# Changing an antibody Fv against a bacterial polymer-forming cytoskeletal protein

The target, a bacterial polymer-forming cytoskeletal protein: MPKKTVVGEFEGNKFVLENTWLSGAKLFHGGELVASNSEQFALDKNKAIMSAKVMIGEVERLVEVFAYAIFTVKLQIRIDGKKIAGDKL

The starting Fv, whose residues are marked HC (heavy chain) or LC (light chain) and numbered sequentially along each: VH: EVQLVESGGGLVQPGGSLRLSCATSGFTSKVSYTSWVRQPPGKALEWLGFIAQNPKYQTTEYSASVKGRFSISRDNSQSILYLQMNTLRAEDSATYYCARLDLEIRNLAYWGQGTSVTVSS VL: DIVMTQSPSSLAVSAGEKVTMSCKSSQSLLDIGADINQLAWYQQKPGQSPKLLIYWASTRYSGVPDRFTGSGSGTDFTLTINGVQAEDLAVYYCKQSESAYTFGGGTKLELK

Predicted structure:
Amino acid sequence: MPKKTVVGEFEGNKFVLENTWLSGAKLFHGGELVASNSEQFALDKNKAIMSAKVMIGEVERLVEVFAYAIFTVKLQIRIDGKKIAGDKL
Amino acid sequence: EVQLVESGGGLVQPGGSLRLSCATSGFTSKVSYTSWVRQPPGKALEWLGFIAQNPKYQTTEYSASVKGRFSISRDNSQSILYLQMNTLRAEDSATYYCARLDLEIRNLAYWGQGTSVTVSS
Amino acid sequence: DIVMTQSPSSLAVSAGEKVTMSCKSSQSLLDIGADINQLAWYQQKPGQSPKLLIYWASTRYSGVPDRFTGSGSGTDFTLTINGVQAEDLAVYYCKQSESAYTFGGGTKLELK
Repeated sequence: MPKKTVVGEFEGNKFVLENTWLSGAKLFHGGELVASNSEQFALDKNKAIMSAKVMIGEVERLVEVFAYAIFTVKLQIRIDGKKIAGDKL
Repeated sequence: EVQLVESGGGLVQPGGSLRLSCATSGFTSKVSYTSWVRQPPGKALEWLGFIAQNPKYQTTEYSASVKGRFSISRDNSQSILYLQMNTLRAEDSATYYCARLDLEIRNLAYWGQGTSVTVSS
Repeated sequence: DIVMTQSPSSLAVSAGEKVTMSCKSSQSLLDIGADINQLAWYQQKPGQSPKLLIYWASTRYSGVPDRFTGSGSGTDFTLTINGVQAEDLAVYYCKQSESAYTFGGGTKLELK
């Protein structure tokens, strides 16, 4: 089963997004799991599949994951609405 | 045994409309990803669009060549899919296939035998 | 759109010969995060619908004979038939699945 990994950094903070077809998507911040979605089929590229509020420095930020997983698994990490890593959806 | 069967092709005048059907059987998953693909005589395959669904959501997407003129839908049983073709043109003349994604490899692995559409005066 | 260019447009060989055909994409098809090339090969025999041969550039689909080999990465891909059989008479298409599915123009294989 394919495993897809997207790695992003924002202001010194590391985010890792892992997706497998069996386990769905998991988002890590600094090695800690902060959000997950067990559904493997994302059909709405305009709707986050998961989100978390995390502290980056002294600022609370909204981290969102978007996906479009039809023919391939496309994944994108956004912080406060801006793409920081991943695919063009 | 999995099967897709297209029907509804025929001769139609330019500007006309035609609805194609794709009857599916033998699929057990509640997730489906089905495309329409066409092939003009003697020419290459052209992807037209898809309808994809899971228990919570359904979505469609279309190629630029047919967006606004063609729409893909399905009946409530999810066993028959439709391609509604409006404002038909001569360049829409082709064999039309429905093709379904193999979910484990995410590639079009199941194809029907096709139905022929001829747009001519 | 990603343009897929196949060459040659046609070729003729004798049974038992090795055949190589090319597929090039206008953009990389390598999904770095998954380490997968989003490239498939299809066989279409006369009067038949397309059949999937190879996916992810080099993985044979179920039931495909091992004489069919896919290779390449990024933008350059090759389909090889090692020991062509009479039943391999077909047009071969590559297809990208990175964005909005695009097929190549096809390579027609003829047997002498």

All structures and binding effects here are computational predictions, not experimental measurements.

Variant 1. In LC G33N + LC Q38Y, the old glycine shares a backbone hydrogen bond with target T5, and the glutamine touches target T72. Of the starting Fv and this variant, the better predicted binder is the variant, which becomes the parent sequence. LC N33 keeps the bond and adds packing against target K4 and T5, while LC Y38 stays on T72. Either larger side chain could be improving the fit.

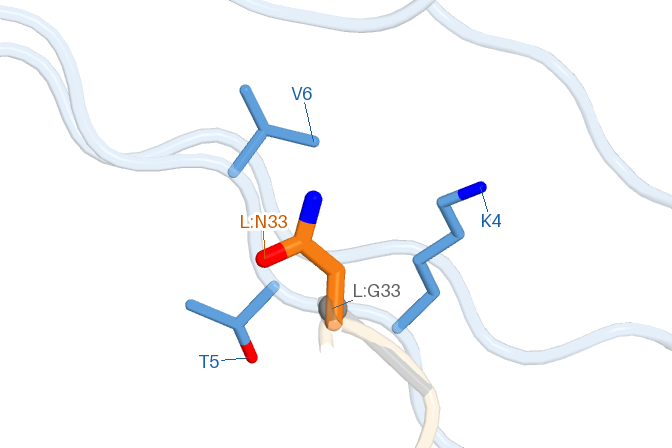
LC G33N, with the old residue in gray, the new in orange, and target K4, T5 and V6 in blue. Here and below, any dashes link polar atoms that lie close in one sampled model; the text follows the consensus of the predictions, so the two can differ.

Variant 2. LC A34K replaces an alanine resting against target K4. This variant is predicted to bind more weakly than the parent sequence and is dropped. The lysine finds no lasting partner, and LC N33 loses its backbone-to-backbone bond with target T5. A positive charge near K4 may unsettle the loop.

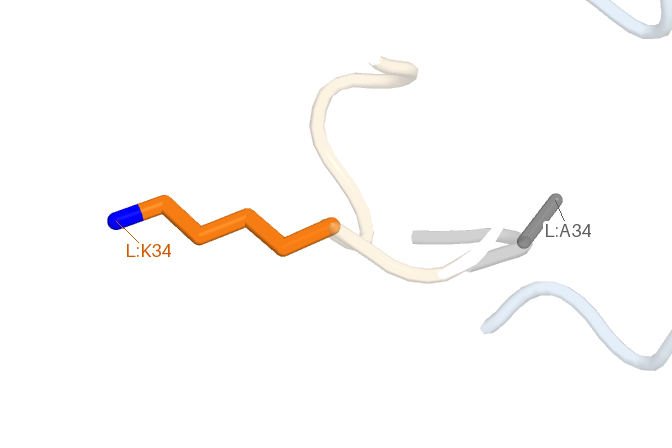
LC A34K, with the old binder overlaid on the new pose and no target residue close enough to draw.

Variant 3. HC I105L alters a CDR-H3 residue with no consistent target contact. With it in place, predicted binding is about the same, so the parent sequence stays. Leucine makes no stable contact either, which probably explains the tie.

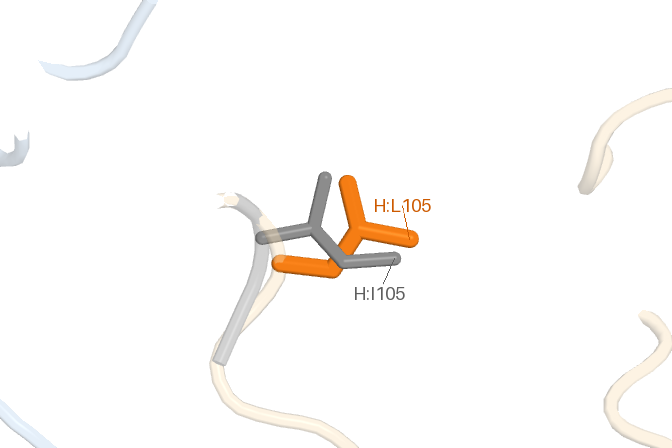
HC I105L, with no target residue near enough to show.

Variant 4. LC D31N + LC N33Y replaces an aspartate salt-bridged to target K4 and the asparagine against target K4 and T5. The modelled interface is much less stable, and the pair is discarded. LC N31 hydrogen-bonds to target K4 and D87, and LC Y33 reaches V6, G86 and D87. These contacts apparently cannot make up for the lost salt bridge and T5 backbone bond, though neither change is tested alone.

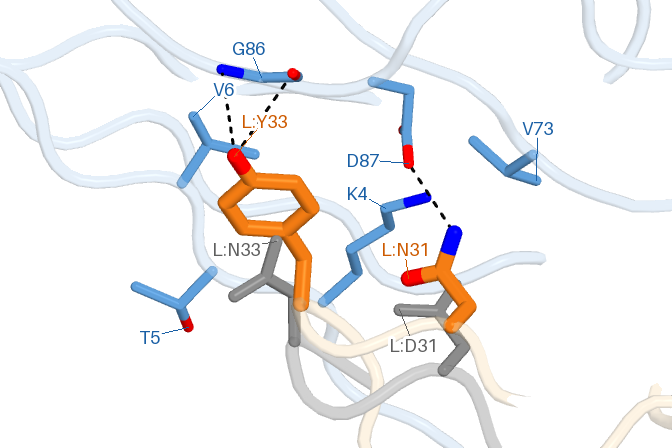
LC D31N + LC N33Y among target K4, T5, V6, G86 and D87.

Variant 5. HC R106Y replaces an arginine that touches target W21, F41, F71 and V73 and hydrogen-bonds to the backbone of Q40, A69 and I70. Between parent sequence and variant, the prediction favors the variant, which is carried forward. Tyrosine keeps the A69 bond and lies against target W21, F41, A69, I70, T72 and V73. An aromatic ring likely suits this largely nonpolar patch better than a flexible, charged chain.

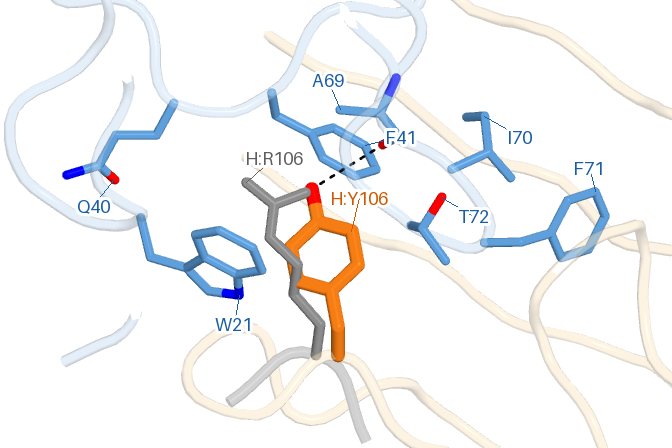
HC R106Y with target W21, Q40, F41 and A69 through T72.

Variant 6. HC A52I enlarges an alanine that touches target L43. This variant is expected to bind more weakly than the parent sequence and is set aside. Isoleucine meets target F41 instead, and HC N54 loses its hold on F41 and L43. The branched side chain may crowd this corner.

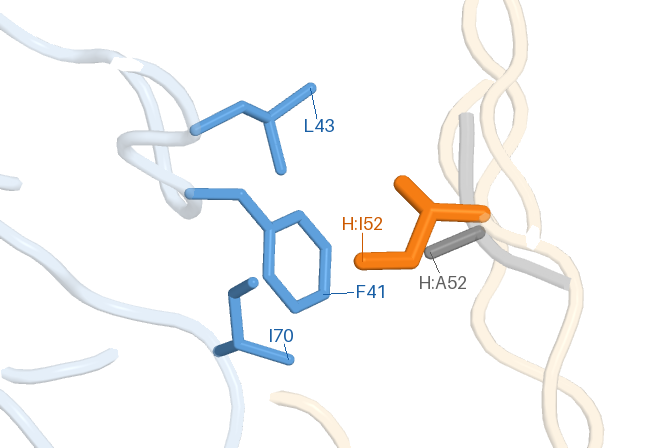
HC A52I near target F41, L43 and I70, with the old binder overlaid on the new pose.

Variant 7. HC L101R replaces a leucine that only grazes target I70. With arginine in place, predicted binding is stronger, and the change joins the parent sequence. HC R101 hydrogen-bonds to the backbone of target A69 and I70. Its long side chain probably supplies donors for carbonyl oxygens that leucine cannot satisfy.

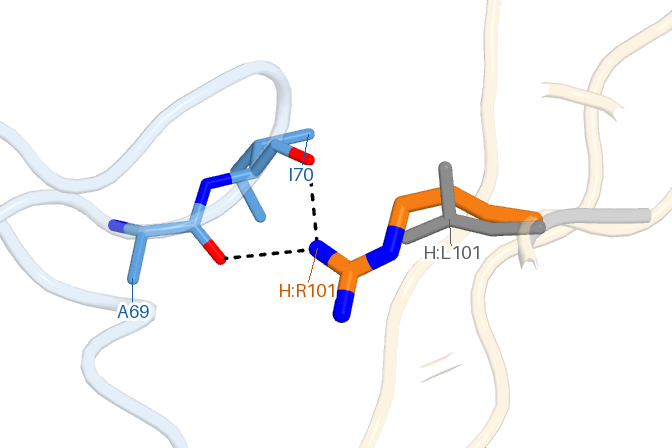
HC L101R beside target A69 and I70.

Variant 8. LC Y101P replaces a CDR-L3 tyrosine lying against target F71. The modelled interface is plausibly as stable as before, and the parent sequence stands. Proline also touches F71, suggesting that a smaller nonpolar surface is enough here.

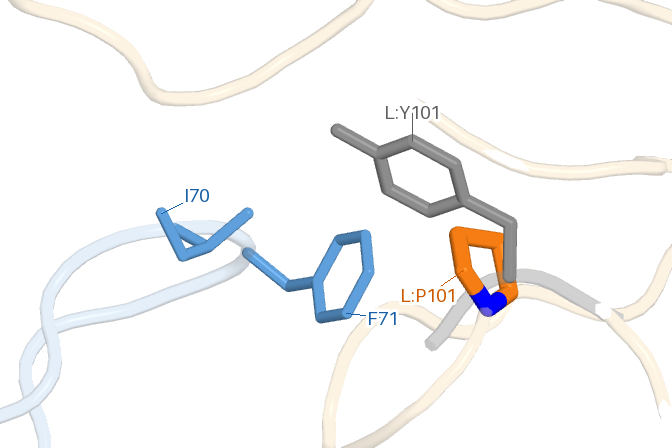
LC Y101P beside target I70 and F71.

Variant 9. In LC D31Y + LC A100V, the old aspartate pairs with target K4 while sitting near the like-charged D87, and the alanine touches target F71. The better predicted binder is by far the parent sequence, which stays. LC V100 still meets F71, while LC Y31 rests on K4 and hydrogen-bonds to the target's T5 backbone. The salt bridge is gone again, making it the likeliest cause, although valine may contribute.

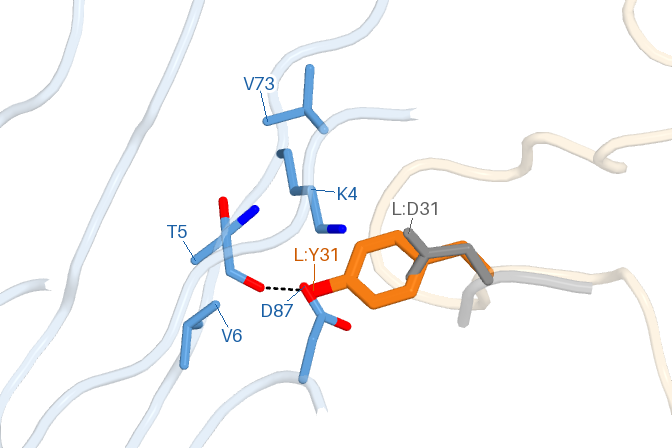
LC D31Y with target K4, T5, V6, V73 and D87.

Variant 10. HC Y106L + LC S97Y replaces the tyrosine nestled against target W21 and A69 through V73, plus a serine that brushes F71 and T72. This variant is predicted to bind more weakly than the parent sequence and is not kept. HC L106 retains only target T72, and LC Y97 makes just glancing contact. Losing the ring's broad packing is the likely cost, but the pair does not isolate it.

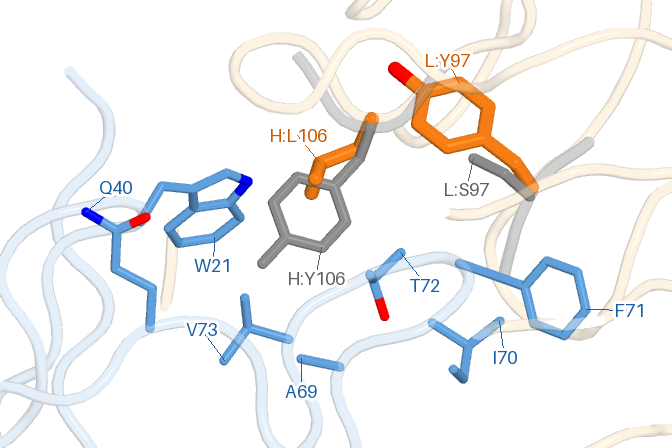
HC Y106L + LC S97Y with target W21, Q40 and A69 through V73.

Variant 11. HC Y33V + LC I36L replaces a tyrosine touching target L43 and I70 and an isoleucine touching target P2 and W21. With both in place, computed binding is stronger, and this becomes the parent sequence. HC V33 only skims I70, while LC L36 keeps the isoleucine's partners. The contacts do not explain the gain, and neither change can be credited alone.

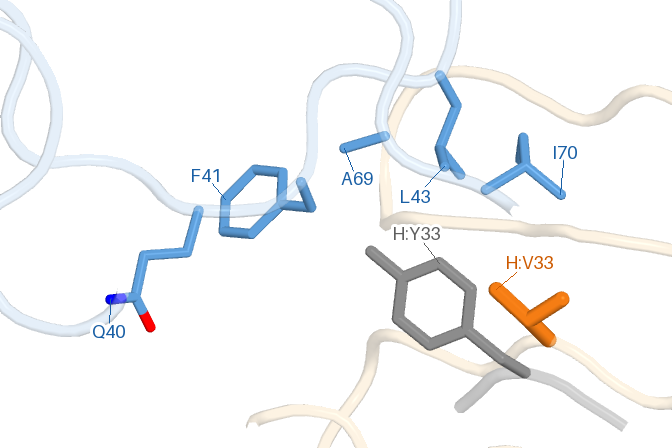
HC Y33V near target Q40, F41, L43, A69 and I70.

Variant 12. LC Y101W returns to the tyrosine on target F71. The interface is predicted to be about as stable as before, so tyrosine stays. Tryptophan also meets F71, and a hydrogen bond appears between LC Y38 and target T72. As with proline, side chain size seems to matter little here.

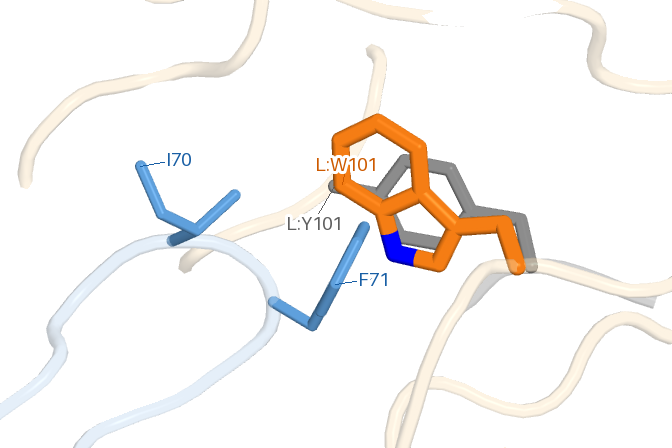
LC Y101W beside target I70 and F71.

Variant 13. HC N54S shortens an asparagine that hydrogen-bonds to the target's F41 backbone and touches L43. Neither variant nor parent sequence is the better predicted binder, and the parent is retained. Serine loses the bond and scarcely reaches L43, so these contacts probably contribute little.

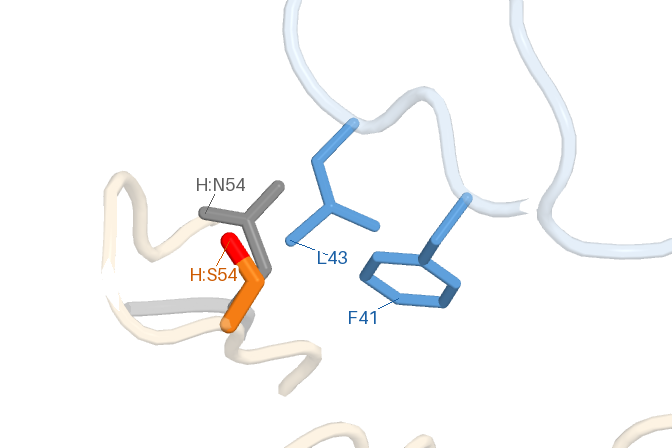
HC N54S beside target F41 and L43.

Variant 14. HC A52G + HC Y57F trims an alanine on target L43 and a tyrosine on L43 and D44. This variant is expected to bind about as strongly as the parent sequence and is not adopted. HC G52 has only faint contact with L43, while HC F57 keeps the tyrosine's partners. The methyl and hydroxyl groups look dispensable, unless their effects cancel.

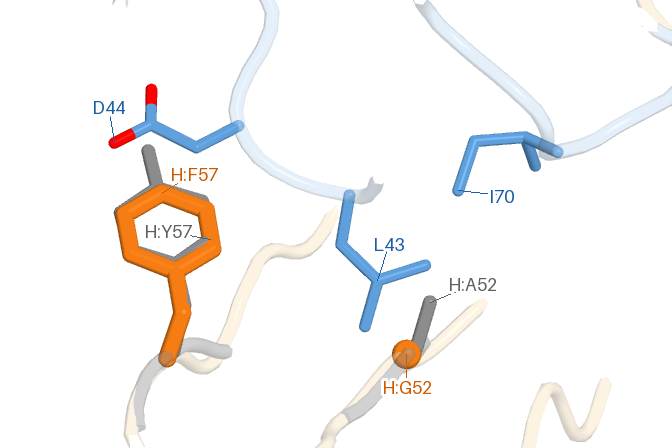
HC A52G + HC Y57F with target L43, D44 and I70.

Variant 15. HC Y57W + LC E98D replaces that same tyrosine on target L43 and D44, plus a glutamate salt-bridged to target K74. With the pair in place, predicted binding is about the same, leaving the parent sequence unchanged. HC W57 adds a hydrogen bond to the L43 backbone, and LC D98 preserves the salt bridge. Keeping the existing interactions may explain the tie.

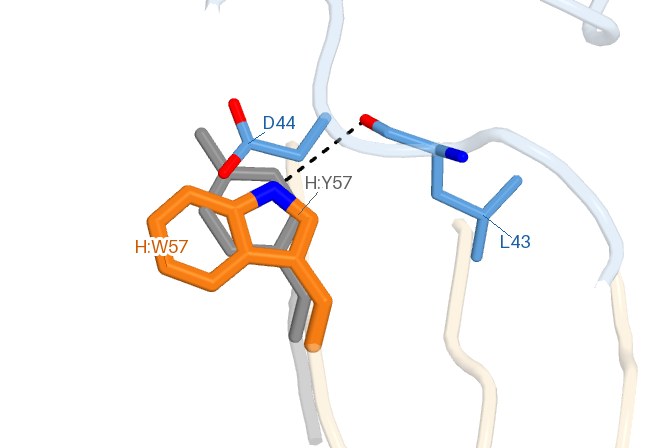
HC Y57W beside target L43 and D44.

Variant 16. HC Y57R + LC N33D puts charges in place of the tyrosine on target L43 and D44 and the asparagine on target K4 and T5. The modelled interface is plausibly as stable as before, and neither change is kept. LC D33 holds the asparagine's contacts. HC R57 forms a salt bridge with target D44 but sits near target K47, so repulsion may offset the attraction.

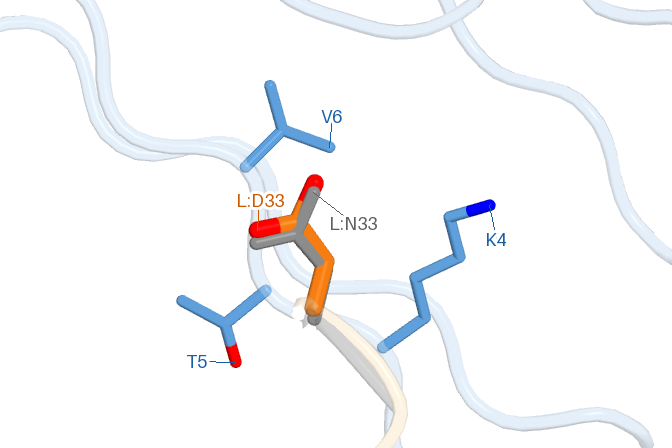
LC N33D with target K4, T5 and V6.

Variant 17. HC Y106F removes the hydroxyl from the ring against target W21 and A69 through V73. The prediction favors neither sequence, so the parent stays. Phenylalanine touches the same residues, suggesting that the ring does most of the work.

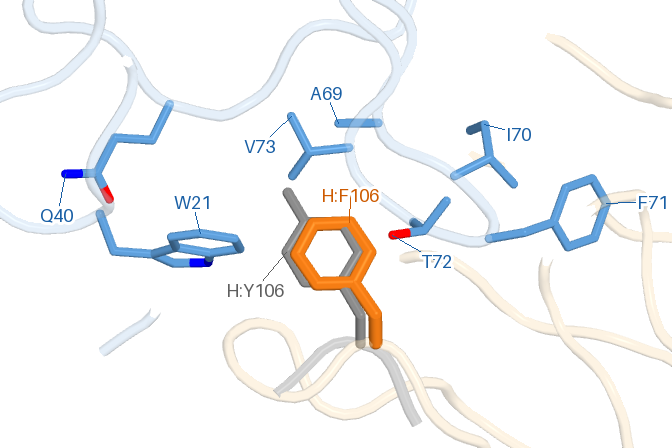
HC Y106F with target W21, Q40 and A69 through V73.

The best design overall is variant 11, which is predicted to bind far better than the starting Fv. It carries HC Y33V + HC L101R + HC R106Y + LC G33N + LC I36L + LC Q38Y.

Its sequence: VH: EVQLVESGGGLVQPGGSLRLSCATSGFTSKVSVTSWVRQPPGKALEWLGFIAQNPKYQTTEYSASVKGRFSISRDNSQSILYLQMNTLRAEDSATYYCARRDLEIYNLAYWGQGTSVTVSS VL: DIVMTQSPSSLAVSAGEKVTMSCKSSQSLLDINADLNYLAWYQQKPGQSPKLLIYWASTRYSGVPDRFTGSGSGTDFTLTINGVQAEDLAVYYCKQSESAYTFGGGTKLELK

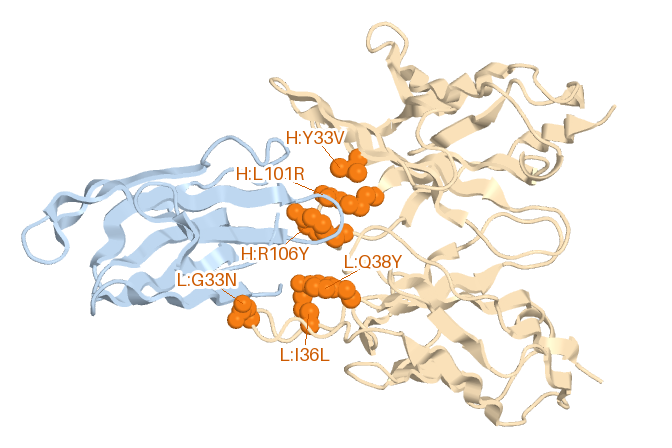
The final complex, with the target in pale blue, the binder in pale orange, and side chains that differ from the start as orange spheres.

Against this target, the predictions favor a binder that covers target W21 and the A69 to V73 stretch while satisfying its backbone. The clearest evidence, from single changes, supports an aromatic ring at HC 106, either tyrosine or phenylalanine, and a long hydrogen bond donor, arginine, at HC 101. HC W47, HC F50, LC A100 and LC Y101 supply nonpolar contact around target F71.

Along the target's K4 and T5 strand, the predictions favor aspartate at LC 31, a small residue at LC 34, and an LC 33 that preserves the backbone pairing, such as asparagine or aspartate. An acidic residue at LC 98 pairs with target K74. HC V33, LC N33, LC L36 and LC Y38 are worth keeping, though their gains come only from paired changes.

LC 101, HC 54 and HC 57 accept the alternatives tried without a predicted gain. The changes to avoid are lysine at LC 34, added bulk at HC 52 and, on the evidence of paired changes, giving up the HC 106 ring or the salt bridge to target K4.